# Reading an Antibody Interface One Substitution at a Time

The target is the Mu-like prophage FluMu N-terminal domain-containing protein from Pseudomonas, and the binder is an antibody Fv. The site poses a mixed chemical problem. Target residues F10, L34, M37 and L39 offer greasy surface, but charged R5, E29 and E41 lie close by, along with exposed backbone that wants hydrogen-bonding partners. A binder must bury the first without stranding the others.

Every structure and every change in binding described here is a model's computed prediction; none has been measured.

Target: MTKIRALRQFSHYHAGSFDQFEVRVVKDEYAEALIGMGLAEDVDADPILKPEPEPEPEPEPEPTTPVDLEKKGSKK

Starting VH and VL: VH: EVQLVESGGGLVQPGGSLRLSCAASGYSISRGLMHWVRQAPGKGLEWVGMIAPQRGTTRFNPNFKDRFTISADTSKNTAYLQMNSLRAEDTAVYYCATGSEDTIMFAYWGQGTLVTVSS VL: DIQMTQSPSSLSASVGDRVTITCKSSQSLYAIIFGEDVLAWYQQKPGKAPKLLIYWASSLQSGVPSRFSGSGSGTDFTLTISSLQPEDFATYYCQQLYNLPFTFGQGTKVEIK

Predicted structure:
Amino acid sequence: MTKIRALRQFSHYHAGSFDQFEVRVVKDEYAEALIGMGLAEDVDADPILKPEPEPEPEPEPEPTTPVDLEKKGSKK
Amino acid sequence: EVQLVESGGGLVQPGGSLRLSCAASGYSISRGLMHWVRQAPGKGLEWVGMIAPQRGTTRFNPNFKDRFTISADTSKNTAYLQMNSLRAEDTAVYYCATGSEDTIMFAYWGQGTLVTVSS
Amino acid sequence: DIQMTQSPSSLSASVGDRVTITCKSSQSLYAIIFGEDVLAWYQQKPGKAPKLLIYWASSLQSGVPSRFSGSGSGTDFTLTISSLQPEDFATYYCQQLYNLPFTFGQGTKVEIK
């Protein structure tokens, strides 16, 4: 079992749904696939040596309807 | 409408540096992944790397051996490709690309920006 | 790295022809968590960015004409154009997104006969 963090929202009828940055414990083979596809990262791997503190999500106009955007990924 | 626009290409001498920009509109880059892909003249496509802009997580094609870095400024809705120690074989059109909600494959591409590395 | 080999490298065809392009990967692209092959097809015209045609090996991208179809699984994939149109003369690429680094086939140029 591997603890992963999704890097974007994705859903597929077979895989189910992951919210962006959702942390989930999955089978090692699923983690390997998601990490290899660039969709997730291993939470327990080496720390990101220099992740810039991300600007807090913005004071920005609620840019989007939260549910649809999380479910649908990068939509206008 | 989702749009990606690259800029910053130009002529540079070997050993030089350039920073390319990918300005996005119609969606927030913080919710997705941004990829860089290049194409040498008359050649095929080569994936350069990617970033998850909200966390800053990056992944790279090992062919670039730490000469390139990828960053993003979510407040400007813009991703960047910093290219250092440029070589003649880095001459290419550089594209940014992103997936749609229904696919992780690259549904949206910019028009590309040309980088020429020549003496 | 997963090697992607397209065949043929180029072909000449007439409007109305049925065209098939193949793409072979050096390892299976089937992602069991998705139940899908992680393979895309793109069309590229000179001076333009690639355009996504097919995703998950066989799903047609929105706005792409139905004369385009993708098939295959595992390591062997095919892009088919059922009746070639004048606007289809372009270069076609497959891409795997099964594992980093994401690699493309070398391209297949479709030219007017």

Residues are numbered sequentially along each chain. Each step is compared with the template, the best design so far.

## 1. VH L33P/R55K with VL E36G

This triple substitution is predicted to bind far more weakly, so the template stays. In the template, VH L33 (CDR-H1) packs on target L7 and R8. VH R55 (CDR-H2) forms a salt bridge with E41 and packs on F21 and R5, despite sharing R5's positive charge. VL E36 (CDR-L1) has no steady contact. The model finds no trustworthy pose for the variant. Proline may distort the CDR-H1 loop, but the three changes can't be separated.

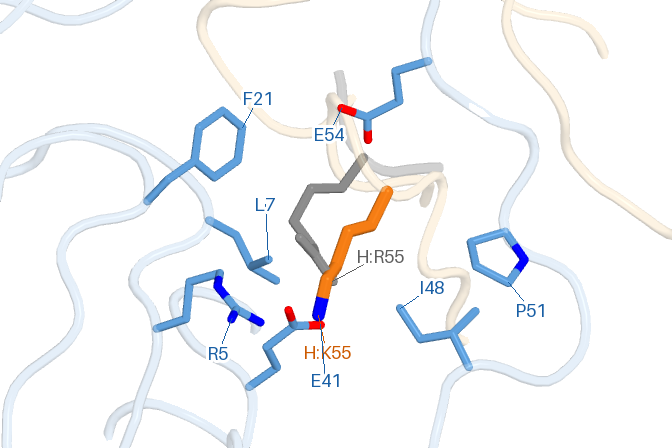
VH R55K laid onto the template's pose, with the new side chain in orange, the old in gray, and target residues including R5, F21 and E41 in blue. The close-ups each come from a single predicted structure, whose polar contacts are dashed; only those that persist from model to model count as bonds in the text.

## 2. VH G26Y/E101D with VL I33R

Again the prediction is strongly deleterious, and nothing is carried forward. VL I33 (CDR-L1) packs on target Y30 and L34, while VH E101 (CDR-H3) only grazes R8 and VH G26 (CDR-H1) has no steady contact. No reliable pose emerges for the variant. Arginine's charge probably sits poorly against L34, though its share of the loss is unknown.

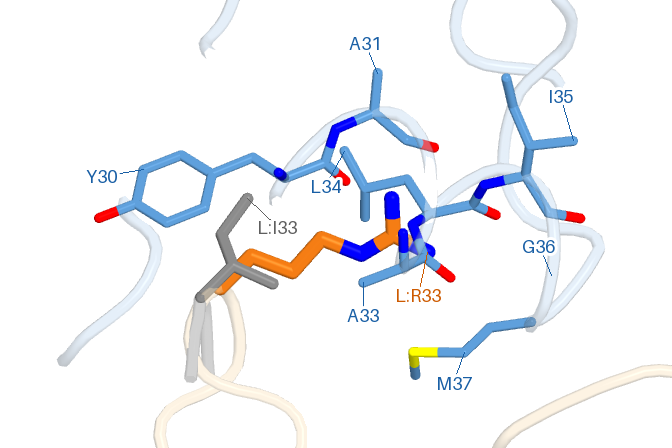
VL I33R laid onto the template's pose, near target residues Y30 and L34.

## 3. VL F102P

This single substitution is predicted to be neutral, and the template is kept. VL F102 (CDR-L3) packs on target M37; P102 has no steady contact. The pose shifts, and VH E101 gains packing on Q9 and a backbone-to-backbone hydrogen bond with S11. The backbone bond to R8 passes from VH S100 to G99, while VL I32 loses its bond to H14 and VL L100 its packing on G36. The gains may roughly offset the losses.

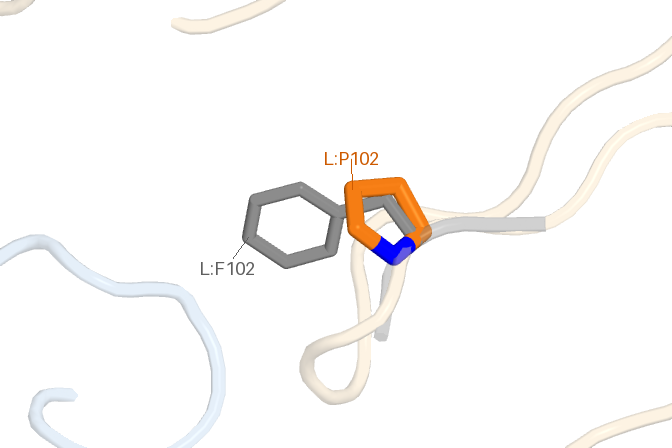
VL F102P, with the old binder laid onto the new pose; no target residue is close enough to be drawn.

## 4. VL V38K

V38K is predicted to bind far more weakly, and the template stands. VL V38 (CDR-L1) is a small greasy residue packed on target M37. Lysine is longer and charged, which likely suits that neighbor badly. No dependable pose is found, but since this is the only change, the predicted loss belongs to it.

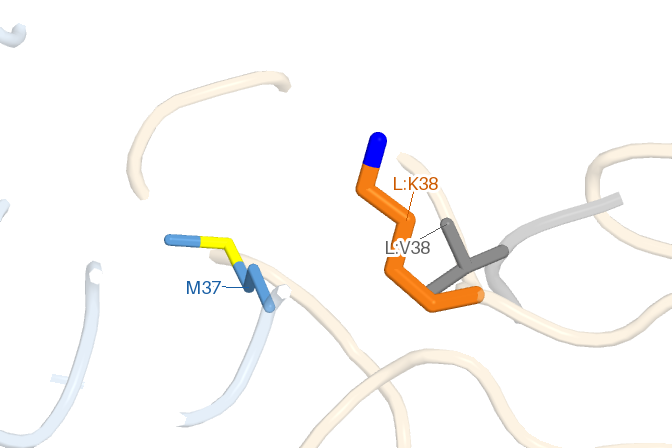
VL V38K beside target residue M37.

## 5. VH R31H/G56K with VL W56R

The combination is predicted to be heavily deleterious and is dropped. VH R31 (CDR-H1) uses its backbone to hydrogen-bond target Q20, VL W56 (CDR-L2) packs on M37, and VH G56 (CDR-H2) has no steady contact. The variant's pose can't be trusted. Swapping tryptophan for charged arginine probably costs greasy contact with M37, but the other two changes may contribute.

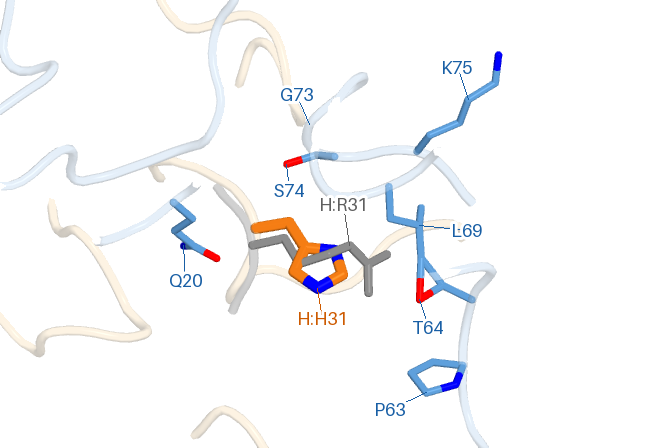
VH R31H laid onto the template's pose, near target residue Q20.

## 6. VH R55Y with VL E36Y/F102I

This trio is predicted to bind more weakly, and the template remains. VH Y55 still packs on target R5 and F21 but loses the salt bridge with E41, because tyrosine carries no charge. VL Y36 now packs on Y13, and VL I102 loses F102's contact with M37. In the shifted pose, VH R59 bonds to the backbone of I35, while VH R31 loses its bond to Q20. The missing salt bridge is a plausible cause, not a proven one.

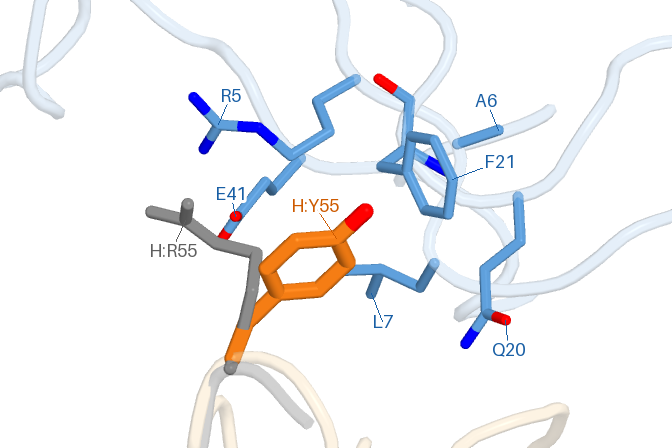
VH R55Y, with the old binder laid onto the new pose, near target residues R5, F21 and E41.

## 7. VH Y27F/A52F with VL W56Y

A large predicted loss follows here, and no change is kept. VH A52 (CDR-H2) is a small residue packed on target L7, VL W56 packs on M37, and VH Y27 (CDR-H1) has no steady contact. The model can't place the variant with confidence. Phenylalanine may be too bulky where alanine fits, though this step doesn't isolate it.

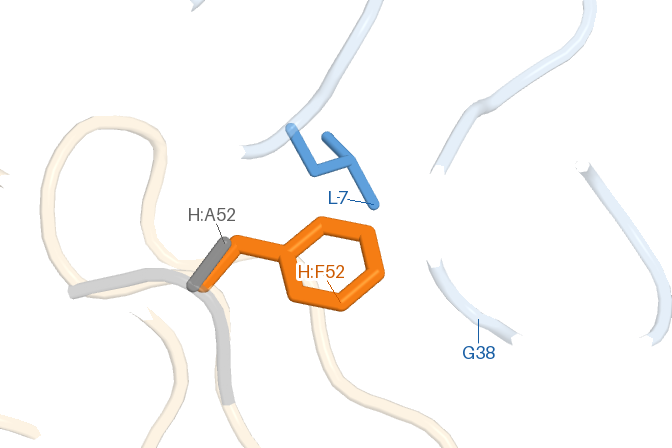
VH A52F laid onto the template's pose, near target residues L7 and G38.

## 8. VH L33W/Q54S with VL E36H

These substitutions are together predicted to bind far more weakly; the template is unchanged. VH L33 packs on target L7 and R8, and VH Q54 (CDR-H2) packs on F21. VL E36 still has no steady partner. With no believable pose, the new contacts can't be read. Tryptophan's extra size may crowd the L7 region, while serine offers less surface to F21.

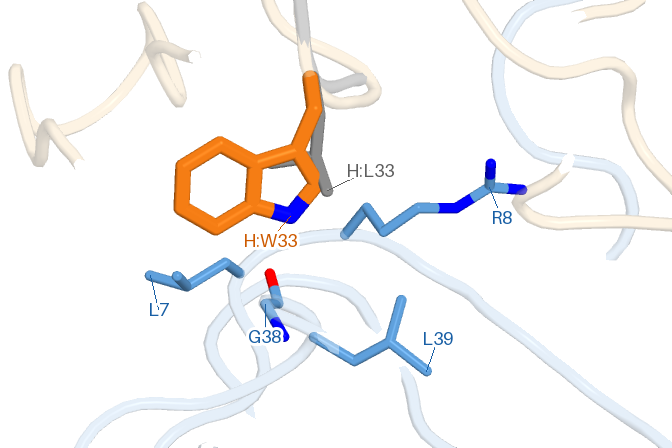
VH L33W laid onto the template's pose, near target residues L7, R8, G38 and L39.

## 9. VL G35E

G35E is predicted to bind more tightly, so it is carried forward. VL G35 (CDR-L1) touches nothing steadily, whereas E35 packs on target H14. The pose shifts and gives up three hydrogen bonds: VH T57 to E41, and the backbones of VH S100 to R8 and VL I32 to H14. An acidic side chain beside a histidine may be favorable, which could help explain the gain despite those losses.

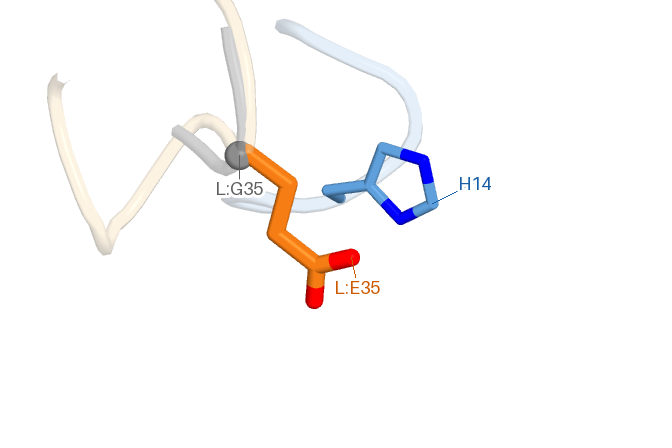
VL G35E, with the old binder laid onto the new pose, near target residue H14.

## 10. VH G99F

On the new template, this substitution is predicted to be neutral and isn't adopted. VH G99 (CDR-H3) makes a backbone hydrogen bond to target R8. F99 instead packs on R8 and L39, and VH T57 regains its bond to E41. Added aromatic surface perhaps only pays for the lost backbone bond.

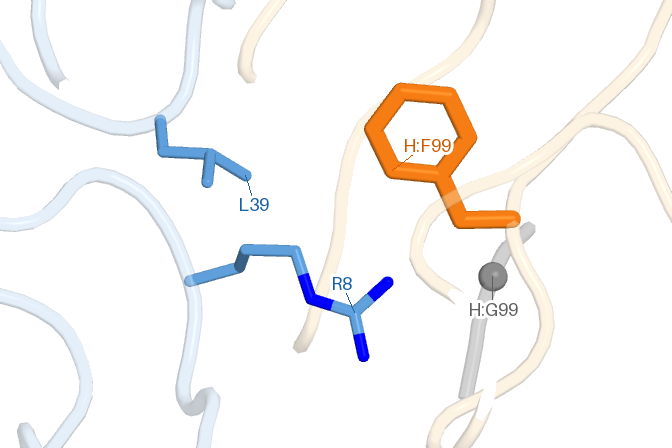
VH G99F near target residues R8 and L39.

## 11. VH R55P/G56V with VL F34L

The prediction is deleterious, and the template holds. VH P55 barely reaches target E41, losing the salt bridge and the packing on R5 and F21. VL F34 (CDR-L1) packs on F10, H12, A15, L34, M37 and L39; L34 in its place keeps only F10, H12 and M37. VH V56, like G56, has no steady contact. Losing charge at one position and aromatic surface at another could both matter.

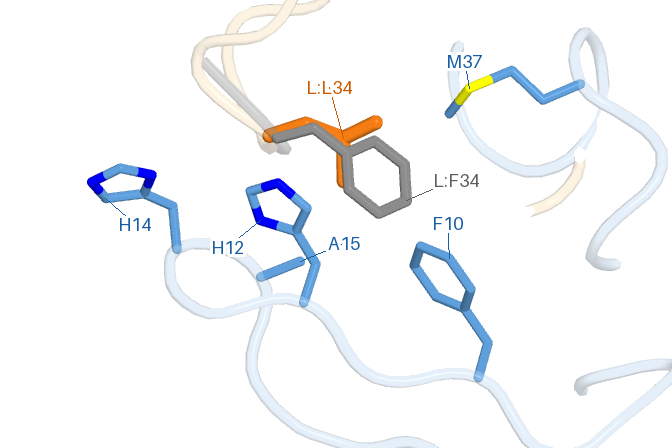
VL F34L, with the old binder laid onto the new pose, near target residues F10, H12 and M37.

## 12. VH R31L with VL F34I/N99Y

This set is predicted to be strongly deleterious and is set aside. VH R31 holds target Q20 through its backbone, VL F34 fills the broad greasy patch, and VL N99 (CDR-L3) merely brushes G36. The variant has no pose worth interpreting. Isoleucine lacks phenylalanine's aromatic ring, a possible but unisolated cause.

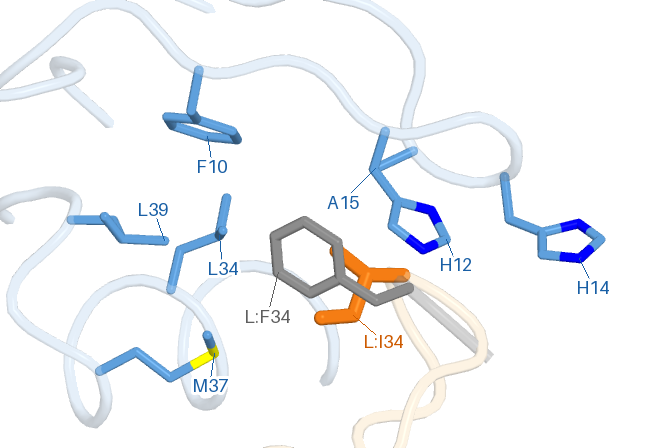
VL F34I laid onto the template's pose, near target residues F10, L34, M37 and L39.

## 13. VH G32P/L33G with VL E36G

Predicted binding is far weaker, and the template stays put. VH L33 packs on target L7 and R8, with VH G32 (CDR-H1) lightly touching R8 and Q20. In this template VL E36 also hydrogen-bonds and packs on H12. Glycine has no side chain to replace either leucine's or glutamate's contacts, which likely hurts. The pose itself is unresolved.

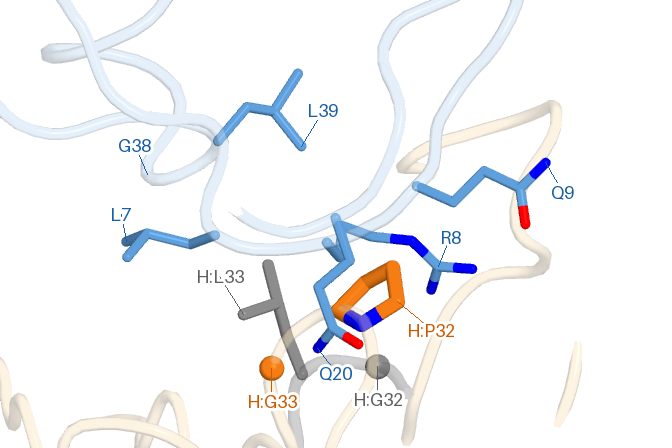
VH G32P/L33G laid onto the template's pose, near target residues L7, R8 and Q20.

## 14. VH G56H with VL I32L/F34H

Here too the predicted loss is large, and all three substitutions are discarded. VL I32 (CDR-L1) packs on target E29 and Y30, VL F34 covers the greasy patch, and VH G56 stays clear of the target. Histidine is more polar than phenylalanine, so it probably suits F10, L34 and M37 less well. No confident placement is available to test that.

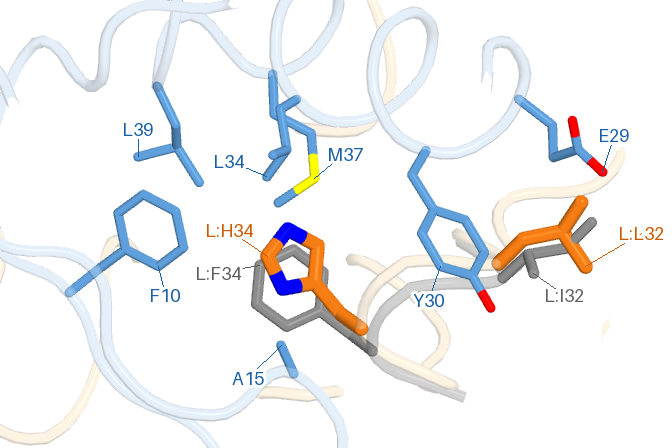
VL I32L/F34H laid onto the template's pose, near target residues F10, E29, Y30 and L34.

## 15. VH T57I/G99M with VL L100Q

Together these are predicted to be beneficial, and all three join the template. VL L100 (CDR-L3) has a backbone-to-backbone hydrogen bond with target G36. Q100 keeps it, and its side chain adds bonds to the backbone of I35 and G36. VH M99 retains the backbone bond to R8 and packs there too. VH I57 (CDR-H2) only skims L7 and E41, where T57 packed on L7. Glutamine's polarity suits exposed backbone, but the gain can't be assigned to it alone.

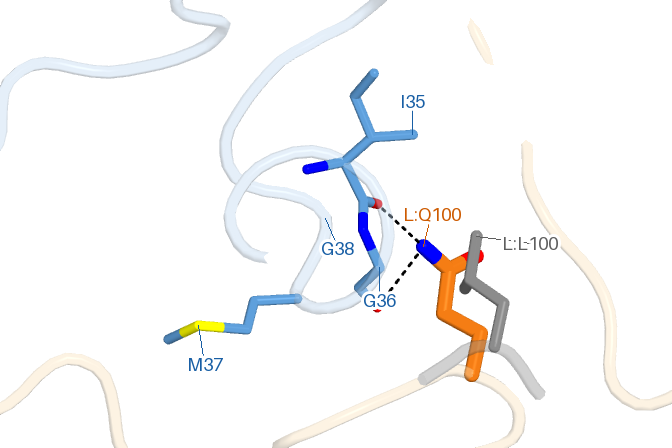
VL L100Q near target residues I35 and G36.

## 16. VH M99W/S100R with VL I33K

This combination is predicted to bind far more weakly and goes no further. VL I33 packs on target A15, Y30 and L34 and shares a backbone-to-backbone hydrogen bond with A15. VH M99 engages R8, which VH S100 just touches. The variant yields no secure pose. Lysine brings charge to a largely greasy contact, and VH R100 would put a second positive charge near R8; either may be costly.

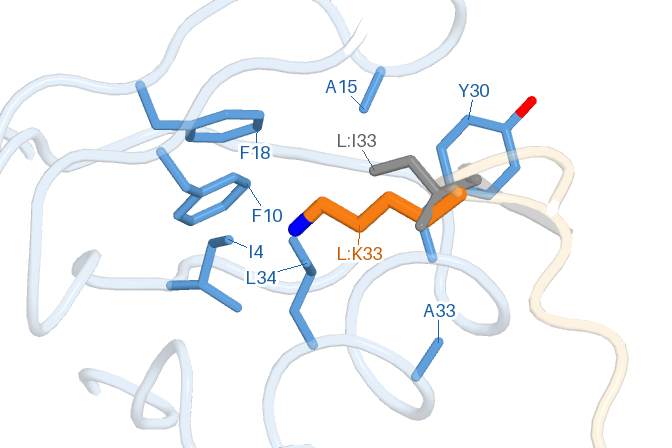
VL I33K laid onto the template's pose, near target residues A15, Y30 and L34.

## 17. VH R31Q/L33W/I57W

The triple is predicted to be deleterious, so the template survives. VH Q31 keeps the backbone hydrogen bond to target Q20. VH W33 packs on L7 and G38 and bonds to G38's backbone, while VH W57 packs on L7 and E41. Yet VH R55 loses its packing on R5 as the pose shifts. These contacts mostly look like gains, so they don't explain the result.

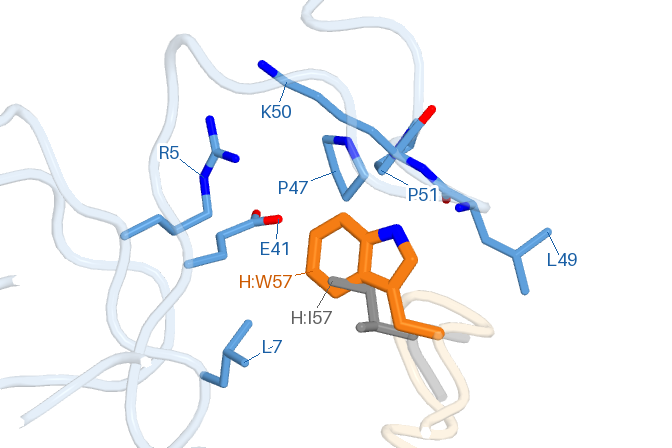
VH I57W near target residues L7 and E41.

## 18. VH D102E/I104L with VL I32S

This last set is predicted to bind more tightly, and all three substitutions are carried forward. VL S32 trades I32's packing on target E29 and Y30 for a hydrogen bond to E29. VH L104 (CDR-H3) packs on F10, where I104 packed on L39. VH E102, like D102, has no steady contact, and VH M99 loses its backbone bond to R8. A small polar serine plausibly suits charged E29, but the credit remains shared.

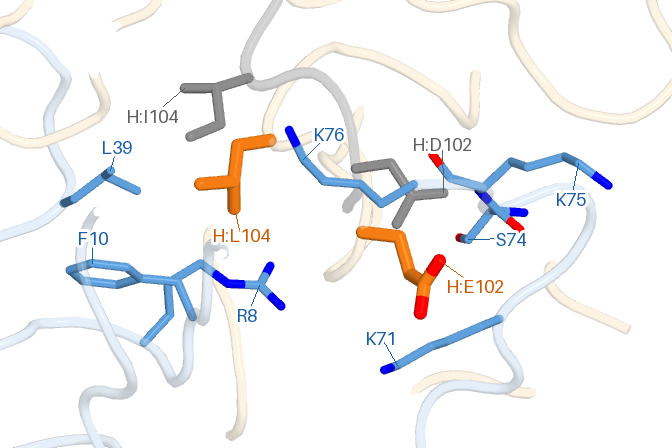
VH D102E/I104L near target residues F10 and L39.

## What this target wants from a binder

The design from step 18 is the overall best, predicted to bind far more tightly than the start.

Final VH and VL: VH: EVQLVESGGGLVQPGGSLRLSCAASGYSISRGLMHWVRQAPGKGLEWVGMIAPQRGITRFNPNFKDRFTISADTSKNTAYLQMNSLRAEDTAVYYCATMSEETLMFAYWGQGTLVTVSS VL: DIQMTQSPSSLSASVGDRVTITCKSSQSLYASIFEEDVLAWYQQKPGKAPKLLIYWASSLQSGVPSRFSGSGSGTDFTLTISSLQPEDFATYYCQQLYNQPFTFGQGTKVEIK

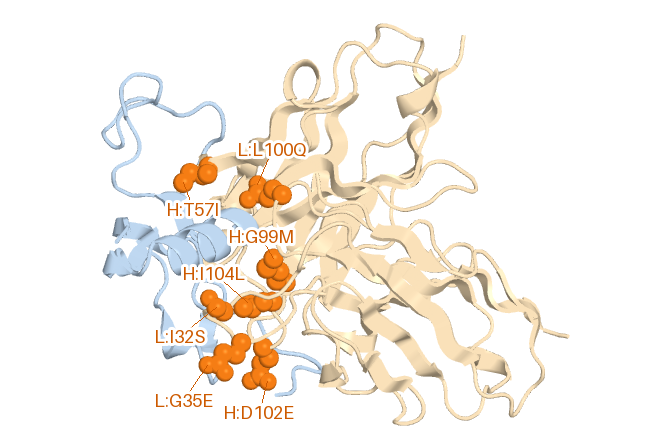
The whole final complex, with the target in pale blue, the binder in pale orange, and side chains that differ from the start as orange spheres.

The predictions favor a greasy core from CDR-L1. VL V38 should stay small and uncharged against target M37; lysine there is the clearest single warning. VL F34 and I33 are best left as they are: every replacement tried came with a predicted loss, though always alongside other changes. VL F102 is more forgiving, since proline alone was neutral in the starting design.

Around that core, polarity should match its neighbor. VL E35 beside H14 is the one gain tied to a single substitution. VL Q100 for the backbone of I35 and G36, and VL S32 for E29, look promising but arrived in groups.

On the heavy chain, the predictions favor keeping R55, which pairs with E41, and L33, which packs on R8. Their replacements all appeared in losing combinations, so the evidence is suggestive only. CDR-H3 seems more adaptable: position 99 accepts phenylalanine without predicted loss, and leucine at 104 reaches F10.

Above all, avoid placing charge against the greasy patch, and be wary of removing the arginine that answers E41.